# Minibinder against a GCN5 family acetyltransferase from Youngiibacter

Target sequence: MKAMYTKNLMLREWTFNDAEALFDYARGPEIGPNAGWAPHRDLEESRRVIEMFRASEDEIYAMVLRETGKVVGSIGLHDRAPEGMQSAVRAKEIGYVLTRDMWGKGLVPEACARLIIHAFGDGLADEVWCGHYSFNGRSRSVVVKTGFRYVGTVRKTLDRLDGSEVDLLAYRMTRDDFEELRAVLAERAGIGL

Starting binder: MELDNRINFLEFPKGYTREEVERIVKEIIEENRKKGKKFDALIYEVDGSLSVAFYPKDYRYFF

Here is the predicted structure of the unmutated complex.
């Protein structure tokens, strides 16, 4: 995978040297559970997750803050539409997490904008999806700010370690939407087209 | 094999073929589906043997 740059971030392949950074944000109760997965139990689990990221056919990036070189999160471009959504075209889904101390700085919209430009500009997708669970208001703001349009809600049995039912709100950007937003997305990412 | 609501890893000894591993993975996924637990899997090679990562099917906000 080729590294991509934004104003504040480098999006690059995960490496095994990143295991401690992953464990630091994945061990806590607030990142994984809000995204639908259990906290990591130890460093070895985080190392195995990086092994899985590197073996995946999906494009899974470490989000690296350019100013410090610190890994602050993850963003991926996954070869699917959200469960319960149908697509007659090539669909990709963006998923992300960001460490708590970096929230509210516009980093996720910046990273999403760069990944959207890559997905459409390199001919990988005809539409890009993003979603969030109804209880995750922070992700709603990110999705709206990035320029996605709400499509629908899917009722899911989400096992947030208890099997509760939750709603997944699903959003989409079509190629036509992208062409209208191209300049805005480039400005958001801090890059030239 | 009952899976936790996380990424579960399973390593196979050398000598297992991909077809054998795929069959076992399918059985594990189906066993968990009957208990209301939905998983997908990634089968990959590490040091000449196969490994499997089972992750919750709706695992979209990773990491």
């Amino acid at each position: 995978m080729k590294a991509m740059y934004t104003k504040n971030l480098m999006l690059r392949e995960w490496t095994f040297n990143d295991a401690e950074a992953l464990f630091d944000y994945a061990r806590g109760p607030e990142i994984g559970p809000n995204a639908g997965w259990a906290p990591h139990r130890d460093l070895e689990e985080s190392r195995r997750v990086i092994e899985m990221f590197r073996a995946s056919e999906d494009e899974i990036y470490a989000m690296v803050l350019r100013e410090t070189g610190k890994v602050v999160g993850s963003i991926g471009l996954h070869d699917r539409a959200p469960e319960g959504m149908q697509s007659a075209v090539r669909a990709k889904e963006i998923g992300y997490v960001l460490t708590r101390d970096m929230w509210g700085k516009g980093l996720v919209p910046e990273a999403c904008a760069r990944l959207i430009i890559h997905a459409f500009g390199d001919g990988l997708a005809d539409e890009v999806w993003c979603g969030h669970y109804s209880f995750n208001g922070r992700s709603r703001s990110v999705v709206v700010k990035t320029g996605f349009r709400y499509v629908g809600t899917v009722r899911k049995t989400l096992d947030r370690l208890d099997g509760s039912e939750v709603d997944l709100l699903a959003y989409r950007m079509t190629r036509d939407d992208f062409e209208e937003l191209r300049a805005v997305l480039a400005e958001r990412a801090g890059i030239g087209l | 094999m009952e899976l936790d609501n996380r990424i579960n890893f399973l390593e196979f000894p050398k000598g297992y073929t991909r077809e054998e591993v795929e069959r076992i993975v399918k059985e594990i996924i189906e066993e968990n589906r009957k208990k209301g637990k939905k998983f997908d899997a990634l089968i990959y090679e590490v040091d000449g043997s196969l490994s499997v990562a089972f992750y919750p099917k709706d695992y979209r906000y990773f990491f």

All structures and binding effects described here came from computation, not measurement.

## The binder's C-terminal tail

Carrying Lys38→Glu + Asp58→Ser + Tyr59→Lys, the binder formed a weaker predicted interaction than its parent, the starting design. Position 38 still made no lasting contact, Ser58 kept the backbone hydrogen bond to target Tyr133, and Lys59 still lay against target Trp37. However, binder Arg60 lost its salt bridge to target Glu93, and binder Tyr61 its hydrogen bond to target Gly131, so the cost may have been indirect.

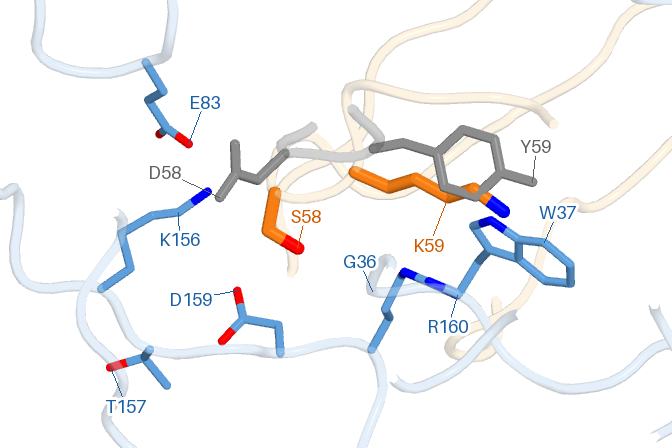
Asp58→Ser and Tyr59→Lys near target Trp37 and Arg160, with old side chains gray, new ones orange and target residues blue. Dashes in these pictures mark polar contacts in a single prediction; the discussion ignores those that don't recur across predictions.

In terms of binding, Tyr61→Met presumably made the binder superior to the parent. Tyr61 had packed on target Ala35, Gly95 and Gly131, its backbone hydrogen-bonded to Trp37. Met61 instead lay against target Met52, and binder Phe62 took over the bond to Trp37. The flexible, nonpolar methionine may have let the tail settle differently. This design became the parent.

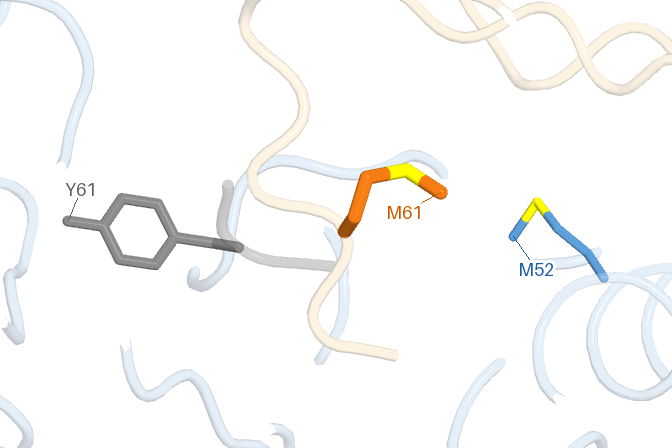
Tyr61→Met beside target Met52, with the old binder overlaid on the new pose.

The predicted outcome of Asn5→Leu + Asp58→Lys + Tyr59→Phe was a large loss of binding. Loop position 5 only grazed the target either way. Lys58 reversed the charge that had paired with target Arg160, and Phe59, lacking a hydroxyl, lost the hydrogen bond to the backbone of target Ala38. Either loss could have contributed.

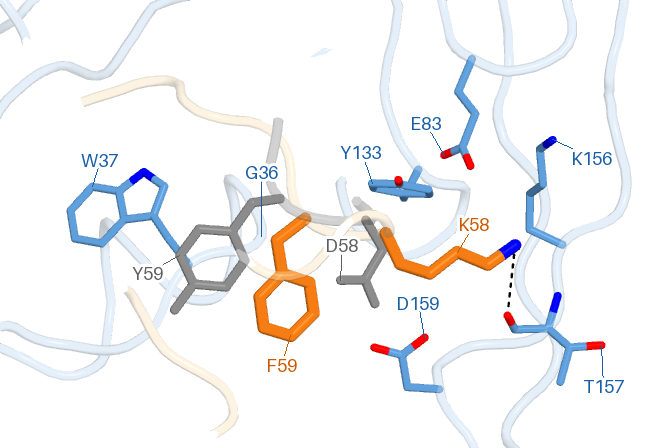
Asp58→Lys and Tyr59→Phe near target Gly36, Trp37, Tyr133 and Thr157.

The binder's last residue was changed, Phe63→Ala, and modelled binding stayed about the same. The ring had covered target Trp37, Val49, Met52 and Phe53, whereas alanine packed on Ile75. Binder Leu42 and Met61 picked up contacts with target Ala55 and Val97, perhaps compensating. The parent was retained.

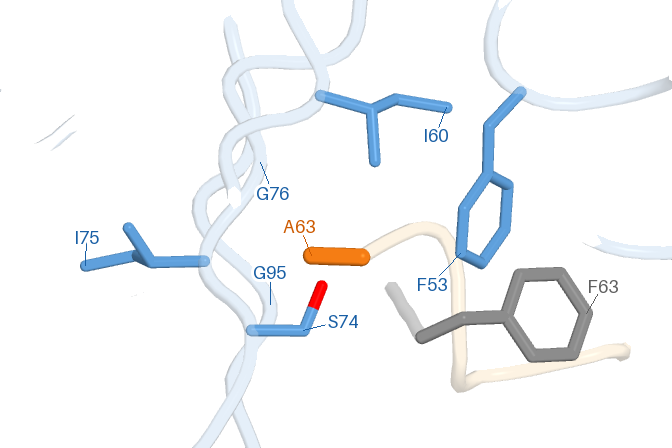
Phe63→Ala near target Phe53 and Ile75, with the old binder overlaid on the new pose.

The expected effect of Phe62→Leu on affinity was detrimental. Leucine preserved the backbone hydrogen bond to target Trp37 but gave up the ring's packing on His78, Glu93, Ile94 and Gly95. In this arrangement of the tail, a broad, flat side chain apparently fitted those target strands better.

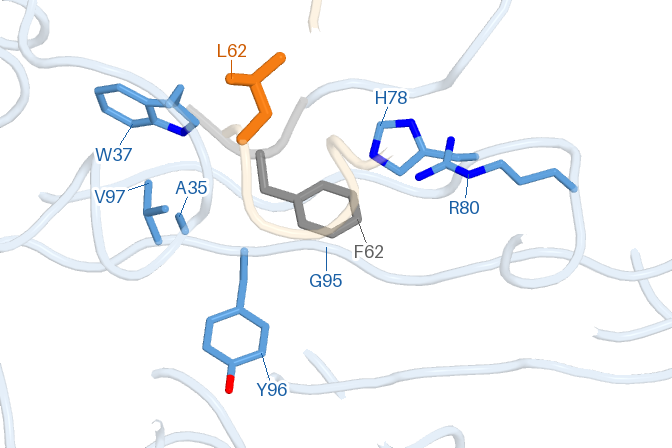
Phe62→Leu near target Trp37, His78 and Gly95.

With Tyr59→Val in place, the binder was predicted to underperform the parent. Valine still touched target Arg160, but no longer packed on Trp37 or hydrogen-bonded to Ala38. Binder Arg60 and Phe62 also lost contacts, suggesting that the tyrosine helped position this version of the tail.

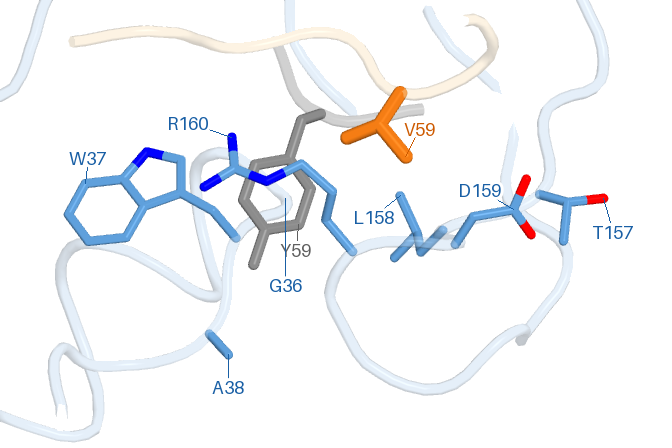
Tyr59→Val near target Trp37, Ala38 and Arg160.

## The N-terminal loop, the sheet and the tail

Carrying Arg6→Gln + Pro56→Trp + Phe62→Ser, the binder formed a far weaker predicted interaction, and could not be placed reliably on the target. Loop residue Arg6 had formed a salt bridge with target Glu45 and a hydrogen bond to the backbone of Pro39. Glutamine removed that charge, and serine removed the ring at 62. Pro56, in the third strand, had made no stable contact.

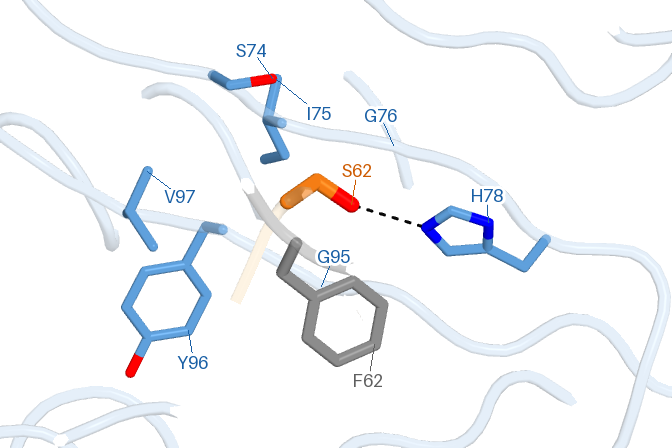
Phe62→Ser near target His78, Gly95 and Tyr96.

For binding, Arg6→Lys + Asp58→Glu + Arg60→Ala presumably left the binder far inferior to the parent, with no dependable pose. Lysine and glutamate conserved charge but altered side-chain geometry. Alanine could not replace Arg60's salt bridge to target Glu93 or its packing on Tyr133 and Leu168. These effects could not be separated.

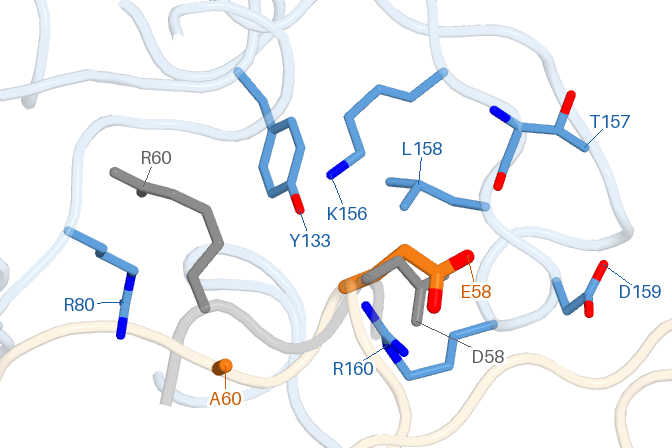
Arg60→Ala and Asp58→Glu overlaid on the parent's pose, near target Arg80, Tyr133 and Arg160.

The computed outcome of Leu42→Asn + Tyr59→Ala + Phe63→Val was a large loss of binding, with the pose left uncertain. A polar residue replaced the second-strand leucine that had packed on target Met52, and both tail rings that had touched target Trp37 were removed. Since Phe63→Ala alone had been tolerated, the other replacements seemed likelier causes.

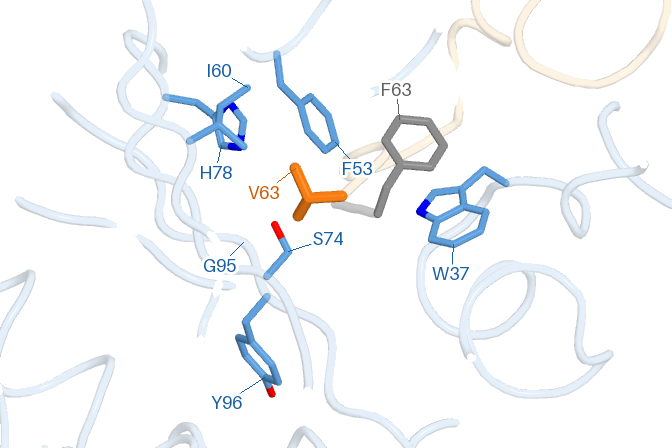
Phe63→Val near target Trp37, Phe53 and Ile60.

The binder was next given Asn5→Arg + Lys57→Asn + Arg60→Met, and predicted binding declined sharply. Arg5 gained packing along the target loop from Asp159 to Asp162, while position 57 remained at the margin of target Glu83. Uncharged Met60 lost the salt bridge to target Glu93, the backbone bond to Arg80 and the packing on Tyr133 and Leu168, which may have outweighed the gain.

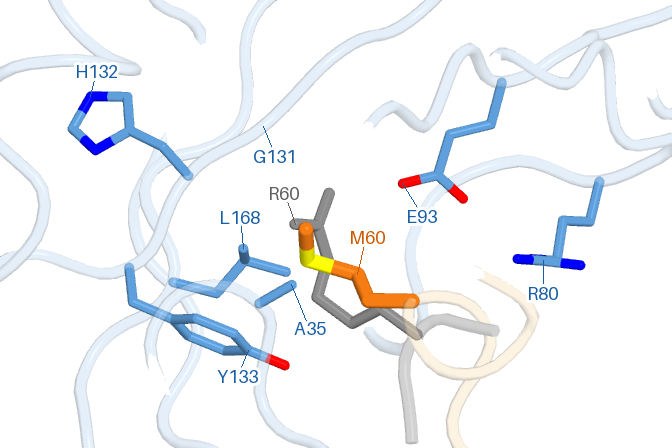
Arg60→Met near target Arg80, Glu93, Tyr133 and Leu168.

The expected effect of Arg6→Lys + Pro56→Asp + Phe62→Tyr on affinity was strongly detrimental, and no trustworthy pose emerged. Lysine may have been unable to reproduce arginine's bonding to both target Pro39 and Glu45. Removing a proline and adding a hydroxyl to the packed ring at 62 could also have disturbed the tail.

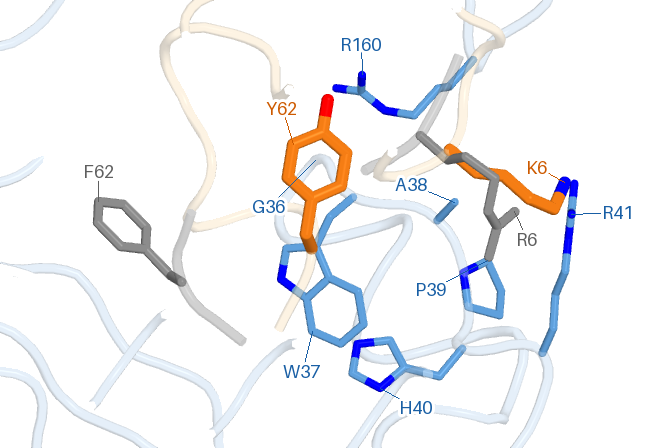
Phe62→Tyr and Arg6→Lys overlaid on the parent's pose, near target Trp37, Pro39 and Arg41.

## The sheet and the tail's nonpolar contacts

With Glu11→Asp + Phe62→Leu + Phe63→Ala in place, the binder was predicted to outperform the parent. Asp11, in the first strand, kept the salt bridge to target Arg48. Leu62 moved to target Met52, and Ala63 packed on Phe53 with its backbone still bonded to Tyr25. Binder Ile7 and Leu42 gained packing on target Val49 and Ala55. Neither tail replacement had helped alone, so the benefit may have come from their combination or from Asp11. All three were carried forward.

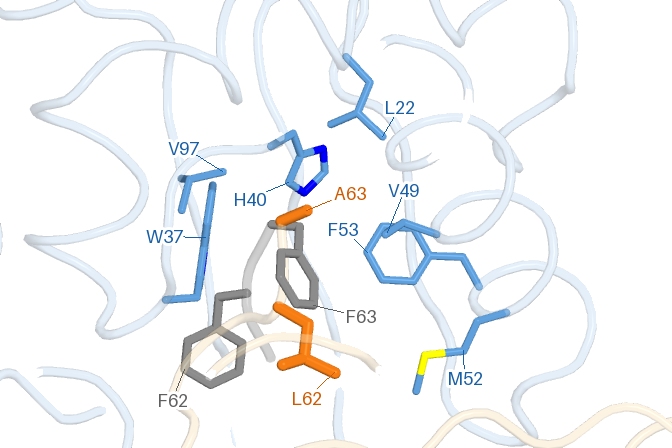
Phe62→Leu and Phe63→Ala near target Trp37, Met52 and Phe53.

Carrying Asp40→Asn + Tyr59→Val + Arg60→Pro, the binder formed a stronger predicted interaction than the parent. Position 40, in the second strand, had no sustained contact before or after. Tyr59 by now only brushed the target, so there was probably less to lose than before, and Val59 packed on target Gly36. Pro60 gave up the salt bridge to target Glu93 but formed a backbone hydrogen bond to Arg80. It also removed a positive charge beside that arginine and may have stiffened the tail. This design became the parent.

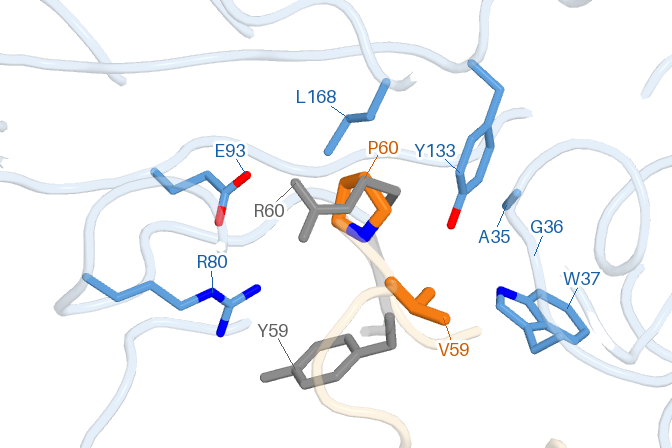
Arg60→Pro and Tyr59→Val near target Gly36, Arg80 and Glu93.

In binding terms, Asp4→Thr + Asp11→Pro + Leu62→Glu presumably made the binder far inferior to the parent, and its placement became unreliable. Asp4 had made no regular contact. Proline removed the charge paired with target Arg48 and may have distorted the first strand, while Glu62 put a charge where leucine had lightly touched target Trp37 and Phe53.

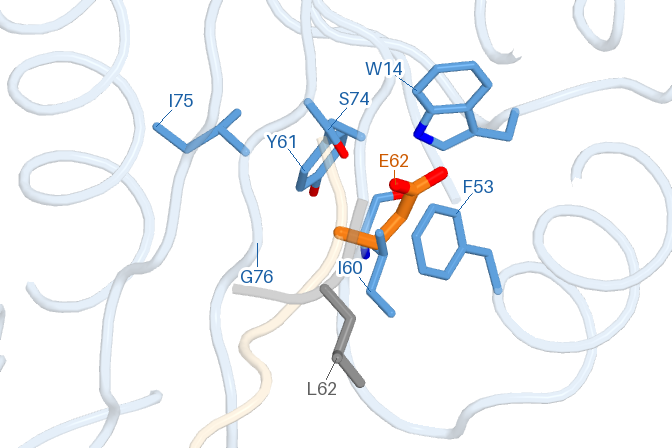
Leu62→Glu overlaid on the parent's pose, near target Phe53, Ile60 and Ile75.

## The charged contacts and the tail

The predicted outcome of Arg6→Leu + Lys38→Glu + Ala53→Arg was a large loss of binding, without a credible pose. Leucine could not make Arg6's polar contacts with target Pro39 and Glu45. Glu38 brought a like charge near target Glu83, and Arg53 put a bulky, charged group where a third-strand alanine had packed on target Met52. Any of these could have mattered.

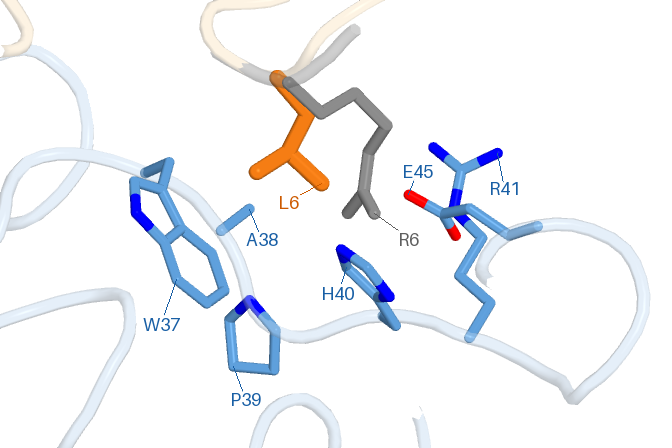
Arg6→Leu overlaid on the parent's pose, near target Pro39, Arg41 and Glu45.

The tail was changed by Val59→Arg + Pro60→Arg + Met61→Tyr, and modelled binding fell steeply. Arg59 sat near the like charge of target Arg160, while Arg60 kept the backbone bond to target Arg80 but formed no salt bridge. Met61 had by now come to lie on target Ile75, Gly95 and Tyr96, its backbone bonded to Trp37. Tyr61 bonded to target Gly131 but lost Ile75 and Trp37. Binder Ile7 and Phe9 also left target Val49, suggesting a shift beyond the tail.

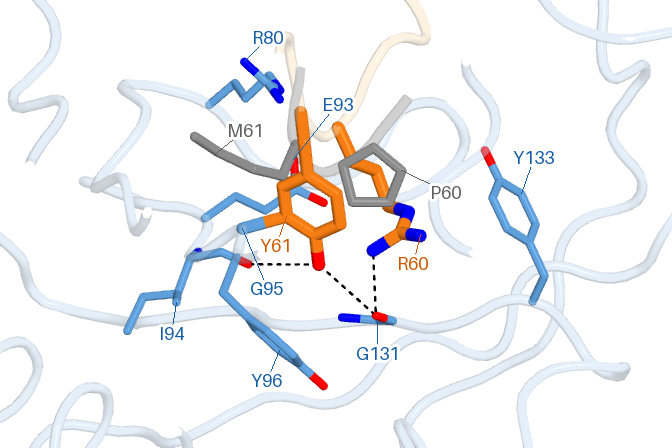
Met61→Tyr and Pro60→Arg near target Arg80, Gly95, Tyr96 and Gly131.

The expected effect of Asp11→Ile on affinity was strongly detrimental. Isoleucine packed against target Arg48 but could not form the salt bridge, and binder Ala63 lost contact with target Trp37. This lone replacement suggested that the charge at 11 mattered more than nonpolar contact.

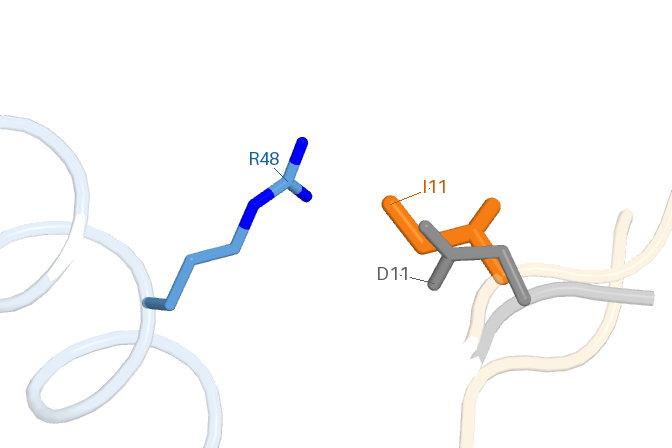
Asp11→Ile beside target Arg48.

## The whole interface

The best design carried Glu11→Asp + Asp40→Asn + Tyr59→Val + Arg60→Pro + Tyr61→Met + Phe62→Leu + Phe63→Ala. It was predicted to bind far better than the starting binder, with a confidently modelled interface.

Final binder: MELDNRINFLDFPKGYTREEVERIVKEIIEENRKKGKKFNALIYEVDGSLSVAFYPKDVPMLA

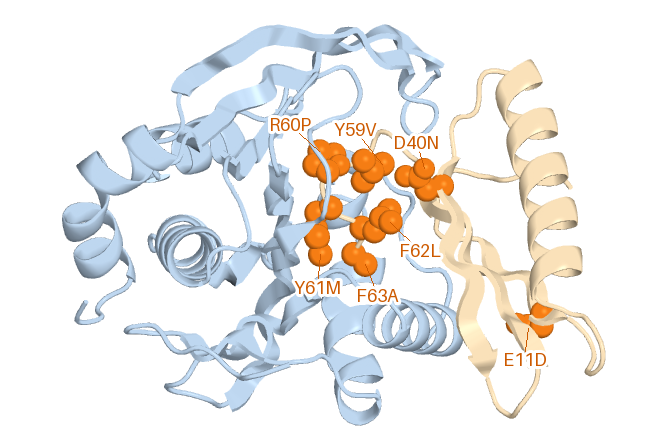
The final complex, with the target pale blue, the binder pale orange and side chains that differ from the start as orange spheres.

The predictions favored an acidic residue at binder position 11, facing target Arg48, and arginine at 6, facing target Pro39 and Glu45. Every design lacking Arg6 lost its pose, although each carried other replacements too. Nonpolar surface on binder Ile7, Phe9, Leu42, Tyr44, Ala53 and Tyr55 covered the target helix around Val49, Met52 and Ala55, and Tyr44 hydrogen-bonded to target Glu51.

In the tail, the predictions favored methionine at 61 and, in combination, the compact, uncharged Val59, Pro60, Leu62 and Ala63. The backbone of binder residues 58, 60, 61 and 63 hydrogen-bonded to target Tyr133, Arg80, Trp37 and Tyr25, respectively. Designs that removed the acid at 11, added positive charge at 58 or 59 near target Arg160, or put polar residues on the sheet's nonpolar face fared poorly in the models. Tail preferences depended on context: Tyr59→Val and Phe62→Leu each weakened predicted binding alone, yet both belonged to the best design.